# Reading an antibody interface on a DUF551 protein

How does an antibody hold a surface that mixes greasy side chains, charged groups and exposed backbone? Hydrocarbon needs a partner of matching shape, while polar groups that give up water need new hydrogen bonds. That is the problem posed by this site on a DUF551 domain-containing protein from Enterobacteriaceae.

Target sequence: MEWIKCSERMPDDTQMVWAFSQGEIVAAYWNYVMCPIEYKKYRAFTYLSGSLLEHVTHWMPLPEPPSE

Starting antibody Fv: VH: QVQLPESGPRLVKPSETLSLTCSVSGESISTNSYQWTWIRQHPGKGLEWIGNIDVKIGPYYSPSLKTRLTISIDTSKNQFYLRLNSATAADTAVYYCARRVLLVNDDGRRTVVMDVWGQGTTVTVSS VL: DIVMTQSPLSLPVTPGEPASISCRSSQSRRHSNRRIDVDWYLQKPGQSPQLLIYLVSNRFSGVPDRFSGSGSGTYFTLKISRVEAEDVGVYYCMQKGPDSPTFGQGTKVEIK

Predicted starting complex, target first:
């Protein structure tokens, strides 16, 4: 698997990814988060906890789960 | 106006399952990309985050409760739920549900906060 | 996991005087270089918590400008420039990082 630059391509839809941010590899989601003030949803990388993950420069799809 | 009333039994016996409902009004759980959260407050102590649920991603649980905890959502009823198995006295608390939303500051930085909370419901675990 | 430690735990105040509450985070060994995202909540007597400050220093909509937040690294402060009677309650800091969100123990502000 190869790292994908965020400047070149973002994930197609909501999914779990490996995200590279500030020298760290982070298990993350690419997801929508709603801003009620603007009444607009935004794409964002988040930690698994749902908090925003900043400064993601590269991402990678997760491998398929083991077939057990 | 968005409201998040919590409901469920006030008294739970030890070893039984603590079950609560958050009924969301004034906003659709299914059509907007909010996150939905359970928090509890222990007597004489502070707040503790329990877990979140997102309609597309599913739940994420506090590591300390994960083995006993289920958070689920029913979009047709506009409700989400807390189920905590094997209750003990340590689970006695006021339980809140809350909505997590994106805020953007003047500099364009973004974060997720809990902007709307339920009124809270007291659950006592006692024989 | 990151532990948030508040000081003081009890803060009796006279109306019109300033108040200051600190919150100190433990450092995660895996993420010591990453900036900690901190919010402040107020729980007034008999009420649910309400958001005051997000992203360390930003006032939420409707929050009076007597409330201010600051901090960096592992040390964060909430200040009330002139305490009013309506400001009584328990103040919580909360961090939102790579691990689960965690709250400080709370600071009870009350009129003496």
């Amino acid at each position: 698997m190869e790292w994908i630059k965020c400047s070149e391509r973002m994930p197609d839809d909501t999914q779990m990814v490996w995200a590279f941010s500030q020298g760290e590899i982070v298990a993350a989601y690419w997801n929508y988060v709603m801003c009620p003030i603007e009444y607009k949803k935004y794409r964002a990388f988040t930690y698994l906890s749902g908090s925003l993950l900043e400064h993601v420069t590269h991402w990678m799809p997760l491998p398929e789960p083991p077939s057990e | 106006q968005v409201q998040l009333p919590e409901s469920g039994p006030r008294l739970v016996k030890p070893s039984e399952t603590l079950s609560l409902t958050c009924s969301v009004s004034g906003e659709s759980i299914s059509t907007n990309s909010y996150q939905w959260t359970w928090i509890r407050q222990h007597p004489g102590k502070g707040l503790e985050w329990i877990g979140n649920i997102d309609v597309k991603i599913g739940p994420y649980y506090s590591p300390s409760l994960k083995t006993r905890l289920t958070i689920s959502i029913d979009t047709s009823k506009n409700q989400f739920y807390l189920r905590l198995n094997s209750a003990t006295a340590a689970d006695t608390a006021v339980y809140y549900c809350a909505r997590r939303v994106l805020l953007v500051n003047d500099d364009g930085r973004r974060t997720v906060v809990m902007d709307v909370w339920g009124q809270g419901t007291t659950v006592t675990v006692s024989s | 996991d990151i532990v948030m430690t508040q000081s003081p735990l009890s803060l009796p105040v006279t109306p019109g005087e300033p108040a200051s509450i600190s919150c100190r985070s433990s450092q995660s060994r895996r993420h010591s270089n990453r900036r900690i995202d901190v919010d402040w909540y107020l729980q007034k007597p008999g009420q649910s918590p309400q958001l005051l400050i997000y992203l360390v220093s930003n006032r939420f909509s409707g929050v009076p400008d007597r409330f201010s937040g600051s901090g960096s690294g592992t040390y964060f402060t909430l200040k009330i420039s002139r305490v009013e009677a309506e400001d009584v309650g328990v103040y919580y800091c909360m961090q939102k990082g790579p691990d689960s969100p965690t709250f400080g123990q709370g600071t009870k502000v009350e009129i003496k």

All structures and binding effects here are model predictions, not experimental findings. Residues are numbered sequentially along each chain, not by an antibody scheme. Each candidate is compared with the parent, meaning the best design so far.

## 1. Heavy-chain V112S

What happens when this CDR-H3 valine becomes a small, polar serine?

Prediction: computed binding stays about level, and the parent is kept. Valine rests against target L52, which serine only grazes. Elsewhere, heavy-chain R100 gains a hydrogen bond to target S51, while heavy-chain N52 loses one to the target S49 backbone. The valine's contact seems dispensable.

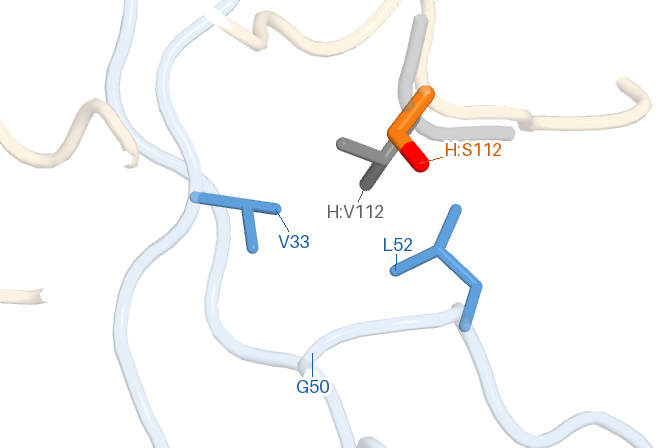
Heavy-chain V112S near target V33, G50 and L52, with the old side chain gray, the new one orange and target residues blue. Dashes in these pictures mark polar contacts in a single prediction; the text follows the consensus of the predictions, so the two can differ.

## 2. Heavy-chain V101L/L102M

How do two conservative hydrophobic swaps in CDR-H3 fare together?

Prediction: the candidate is far less likely to bind, by the model. In the parent, V101 lies against target P36. L102 nestles among target V33, C35, Y42 and L52 and forms a backbone-to-backbone hydrogen bond with target M34. The candidate has no reliable pose, so neither its contacts nor each mutation's share can be read.

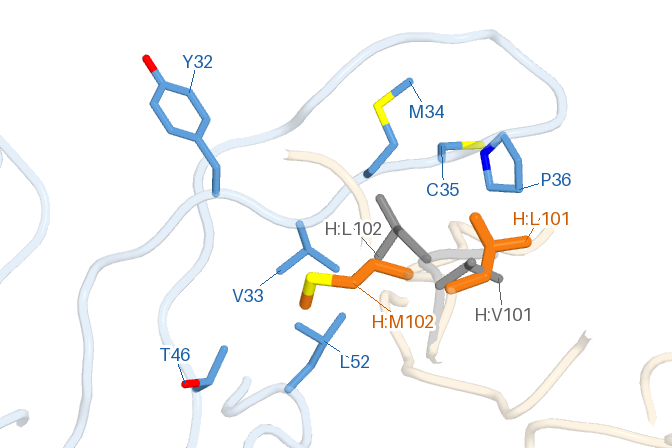
Heavy-chain V101L/L102M laid onto the parent's pose, near target V33, M34, C35, P36 and L52.

## 3. Heavy-chain Y60H/T111M

What follows from a smaller ring in CDR-H2 and a longer side chain in CDR-H3?

Prediction: computed binding goes down sharply. Histidine meets target L48 and S49 just as tyrosine does, and position 111 only brushes target L52 either way. Heavy-chain R110 loses its hydrogen bond to the target R43 backbone, which may matter, but the mutated residues' own contacts do not explain the drop.

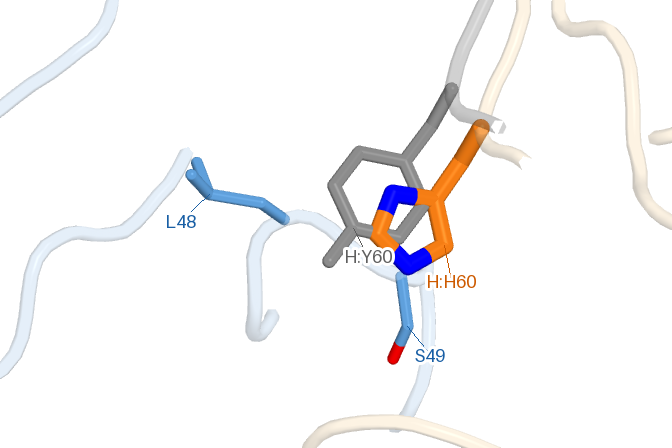
Heavy-chain Y60H beside target L48 and S49.

## 4. Heavy-chain L102F with light-chain R34Q

What if CDR-H3 gains an aromatic ring while CDR-L1 gives up a charge?

Prediction: the pair is predicted to diminish binding greatly. Phenylalanine keeps leucine's packing partners and adds target A44, but loses the backbone bond to target M34. Light-chain R34 forms a salt bridge with target E24 and hydrogen bonds with target S21, Q22 and Y47, whereas glutamine makes no lasting contact. Either mutation, or both, could be responsible.

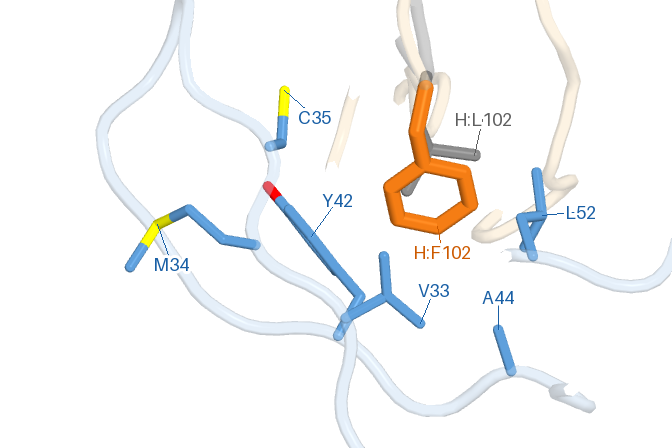
Heavy-chain L102F, with the parent laid onto the new pose, among target V33, M34, C35, Y42, A44 and L52.

## 5. Heavy-chain L102A

What does trimming this leucine to a methyl group do?

Prediction: computed binding falls steeply, and the model finds no dependable pose. Alanine has the backbone groups to pair with target M34, but little to offer the hydrophobic patch around target V33, C35 and Y42. This single mutation suggests that leucine's side chain anchors the loop.

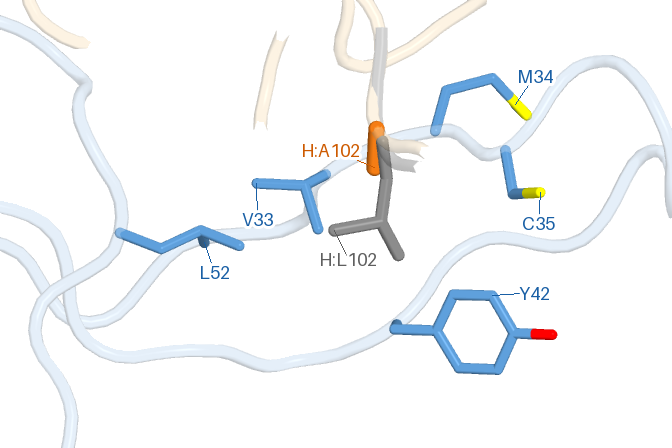
Heavy-chain L102A near target V33, M34, C35, Y42 and L52.

## 6. Heavy-chain V112Y

How does tyrosine compare with valine here?

Prediction: by the model, this candidate is much less likely to bind. The ring reaches target V33 and G50 as well as L52, and heavy-chain L103 now touches target I37. However, heavy-chain R110 loses its bond to the target R43 backbone. Since serine is tolerated, a plausible reading is that the bulky ring disturbs the loop's fit.

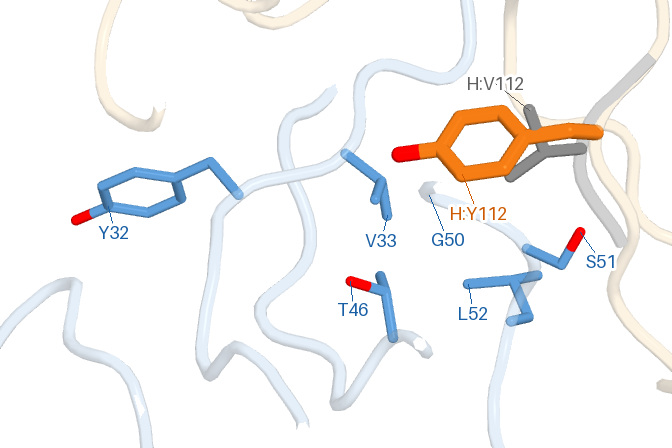
Heavy-chain V112Y near target V33, G50, S51 and L52.

## 7. Heavy-chain R110W

What comes of exchanging a CDR-H3 arginine for tryptophan?

Prediction: computed binding goes far down, with no trustworthy pose. Arginine is long, flexible and rich in hydrogen-bond donors, and in the parent it bonds to the backbone of target R43. A rigid indole probably cannot reproduce that reach, although its bulk may also interfere.

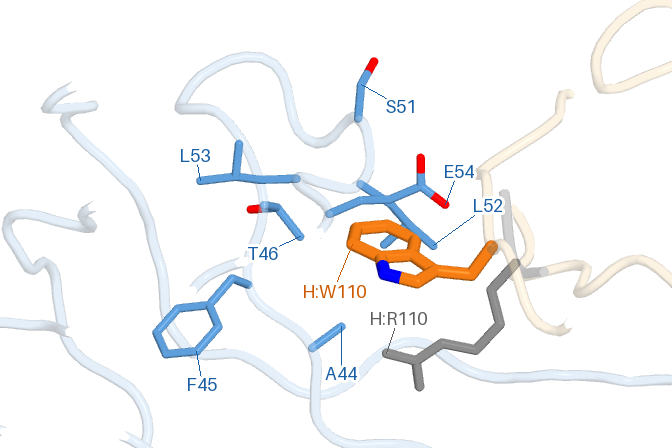
Heavy-chain R110W laid onto the parent's pose, near target A44, F45, T46, L52 and E54.

## 8. Light-chain R34K

Are arginine and lysine interchangeable at this CDR-L1 position?

Prediction: the chance of binding is essentially unchanged, by the model, and the parent stays. Lysine preserves the salt bridge with target E24 while dropping the hydrogen bonds to target S21, Q22 and Y47. The charge pairing therefore looks more important than the surrounding network.

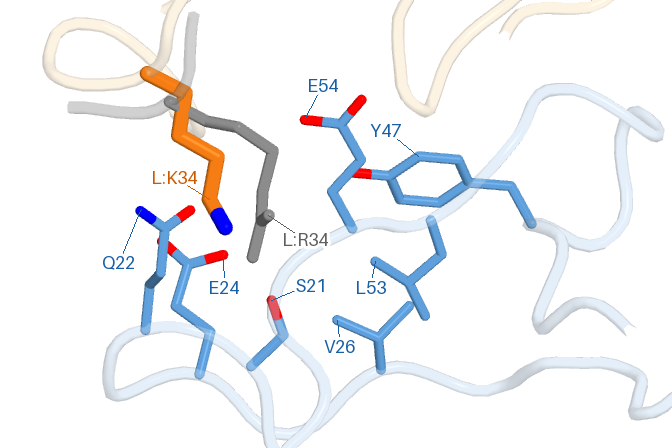
Light-chain R34K near target S21, Q22, E24 and Y47.

## 9. Heavy-chain N32E

What does a negative charge do in CDR-H1?

Prediction: the mutation is predicted to boost binding, and this candidate becomes the parent. Asparagine leans on target M34, whereas the longer, acidic glutamate forms a salt bridge with target K41, a likely source of the gain.

Other contacts shift too. Heavy-chain S33 gains a hydrogen bond to the target Y32 backbone, and heavy-chain R100 gains one to target S51. Heavy-chain R99 replaces heavy-chain Y34 against target P36.

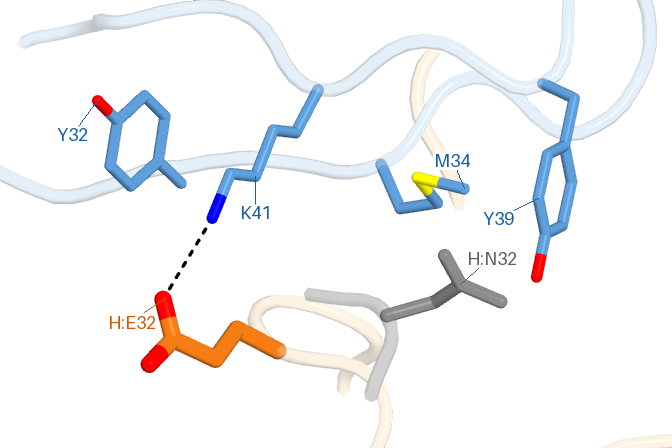
Heavy-chain N32E near target Y32, M34, Y39 and K41.

## 10. Heavy-chain L102S

With N32E in place, how does a hydroxyl fare at position 102?

Prediction: computed binding drops a long way. Serine keeps the backbone pairing and adds hydrogen bonds to the backbone of target M34 and C35. Yet of leucine's packing partners in this parent, target V33, C35 and Y42, only V33 remains. Heavy-chain Q35 also loses its bond to the target G50 backbone. The new polar contacts apparently cannot replace a hydrophobic fit.

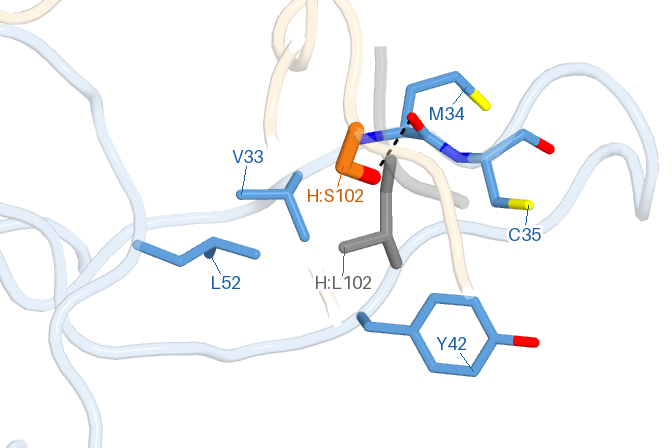
Heavy-chain L102S among target V33, M34, C35 and Y42.

## 11. Heavy-chain S33W

What happens when this CDR-H1 serine grows into tryptophan?

Prediction: this is predicted to diminish binding severely. Serine touches target Y32 and V33 and bonds to the Y32 backbone. Tryptophan instead lies against target Y32, M34 and K41, keeping only the backbone pairing with M34 as a hydrogen bond.

Heavy-chain E32 loses its salt bridge to target K41, and heavy-chain Q35 lets go of target G50. The ring may crowd out these interactions, and a new salt bridge between heavy-chain K56 and target D13 does not compensate.

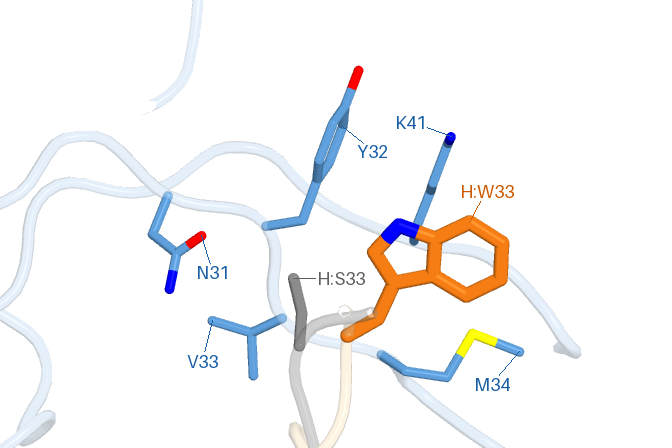
Heavy-chain S33W near target Y32, V33, M34 and K41.

## 12. Heavy-chain L102M

What does methionine do here as a single mutation?

Prediction: the model makes this candidate far less likely to bind. Methionine retains target V33, Y42 and the backbone bond to M34, but trades target C35 for L52. The hydrogen bonds from heavy-chain S33 to target Y32 and heavy-chain Q35 to target G50 disappear. Alongside alanine and serine, this suggests that leucine's branched shape matters as well as its greasiness.

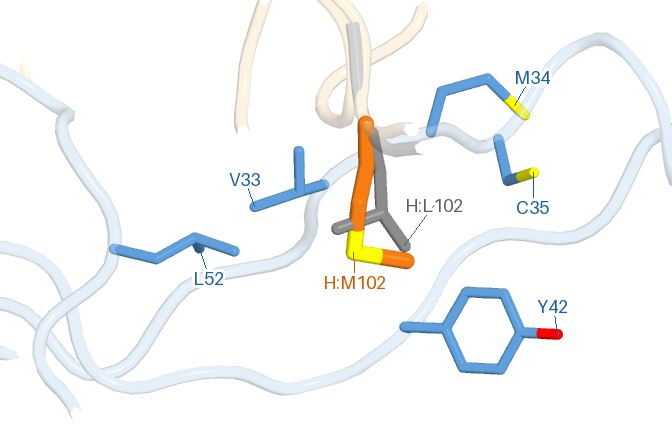
Heavy-chain L102M among target V33, M34, C35, Y42 and L52.

## 13. Heavy-chain V112L

Does one extra carbon make a difference here?

Prediction: computed binding holds roughly steady, so the parent remains. Leucine adds target V33 and S51 to valine's contact with L52, while heavy-chain R100 loses its bond to target S51. The position seems to accept small and medium side chains without rewarding extra contact.

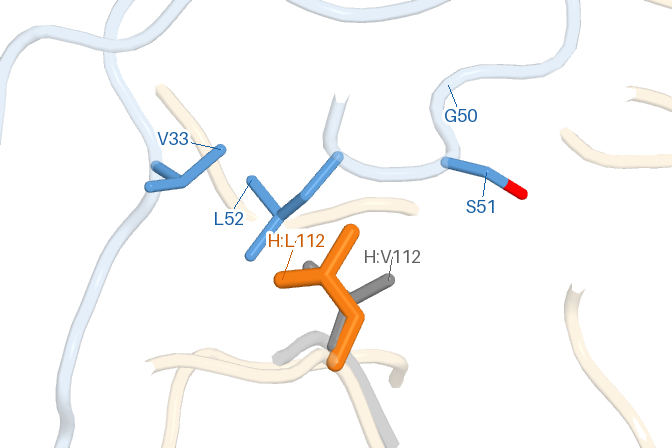
Heavy-chain V112L near target V33, G50, S51 and L52.

## 14. Heavy-chain Q35L/Y60P

What follows from leucine in CDR-H1 together with proline in CDR-H2?

Prediction: computed binding goes down heavily. Leucine still touches target G50 but cannot make glutamine's hydrogen bond to its backbone. Proline keeps tyrosine's contact with target L48, loses S49 and constrains the loop. Heavy-chain W49 and I57 pick up contacts, evidently not enough, and the two mutations' effects cannot be separated.

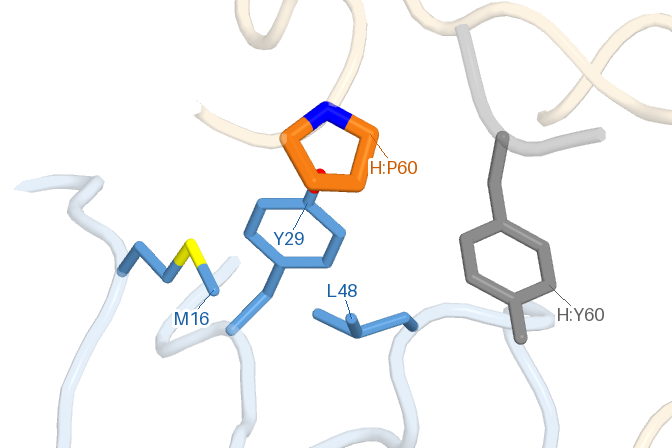
Heavy-chain Y60P, with the parent laid onto the new pose, near target M16, Y29 and L48.

## 15. Heavy-chain S33G/I57V

What is the effect of shortening one side chain each in CDR-H1 and CDR-H2?

Prediction: the candidate is more likely to bind, by the model, and takes over as parent with N32E retained. Glycine gives up serine's contacts with target Y32 and V33 but keeps the backbone bond to M34. Valine rests on target Y29 as isoleucine does. No new contact explains the gain. Glycine might ease the backbone pairing, but neither mutation is tested alone.

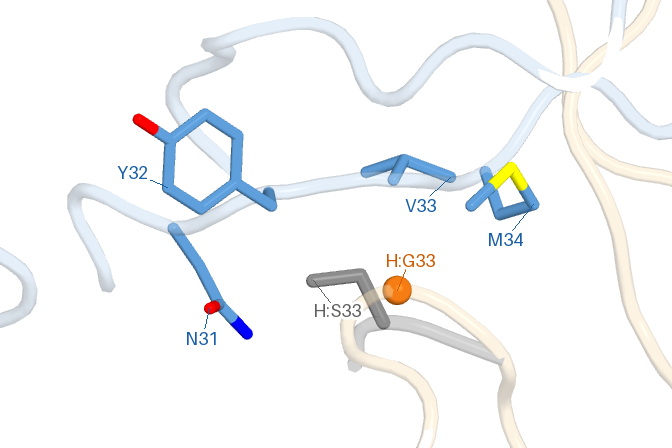
Heavy-chain S33G beside target N31, Y32, V33 and M34.

## 16. Heavy-chain E27W/R110I

How does the antibody respond when two charged residues turn hydrophobic?

Prediction: together they are predicted to diminish binding substantially. In CDR-H1, E27 hydrogen-bonds to target Y39, while tryptophan finds no stable partner. Isoleucine settles against target A44 and L52 but forfeits arginine's bond to the target R43 backbone. Heavy-chain Q35 and R100 also lose their bonds to target G50 and S51, respectively. The result echoes R110W, though E27W may contribute.

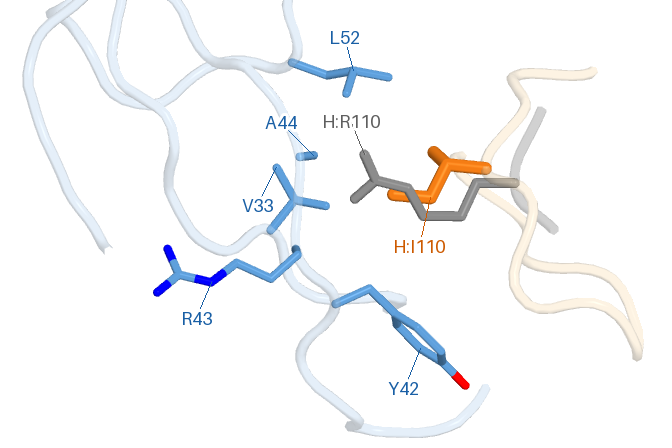
Heavy-chain R110I, with the parent laid onto the new pose, near target Y42, R43, A44 and L52.

## What this target wants

The best design overall is candidate 15, carrying heavy-chain N32E/S33G/I57V. Its interface is confidently modelled, and its computed binding is up on the starting antibody's.

Final sequence: VH: QVQLPESGPRLVKPSETLSLTCSVSGESISTEGYQWTWIRQHPGKGLEWIGNIDVKVGPYYSPSLKTRLTISIDTSKNQFYLRLNSATAADTAVYYCARRVLLVNDDGRRTVVMDVWGQGTTVTVSS VL: DIVMTQSPLSLPVTPGEPASISCRSSQSRRHSNRRIDVDWYLQKPGQSPQLLIYLVSNRFSGVPDRFSGSGSGTYFTLKISRVEAEDVGVYYCMQKGPDSPTFGQGTKVEIK

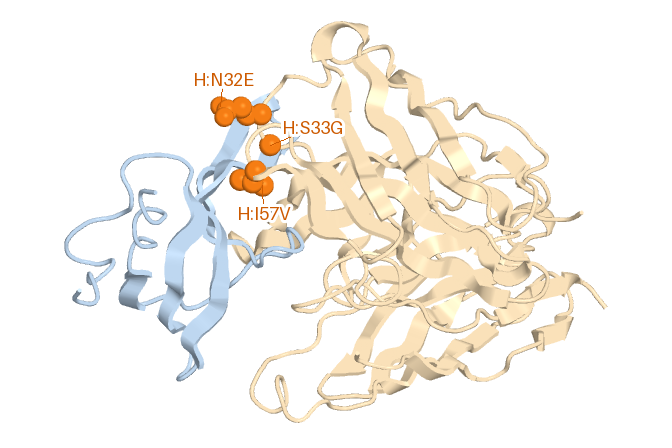
The whole final complex, with the target pale blue, the antibody pale orange and side chains that differ from the start as orange spheres.

The predictions favor leucine at heavy-chain 102, set against target V33, C35 and Y42, and a tiny residue at heavy-chain 33. Both positions pair with the backbone of target M34. Around this core, they favor glutamate at heavy-chain 32 for target K41, arginine at heavy-chain 110 for the target R43 backbone, and a positive charge at light-chain 34 for target E24. Heavy-chain Q35 and Y60 also look worth keeping, though they are changed only in double mutants.

Heavy-chain 112 tolerates serine, valine or leucine. The model argues against tryptophan at heavy-chain 33 or 110, tyrosine at 112 and every tested replacement of L102. Here, extra contacts appear to count for little when they disturb the core fit or the polar bonds around it.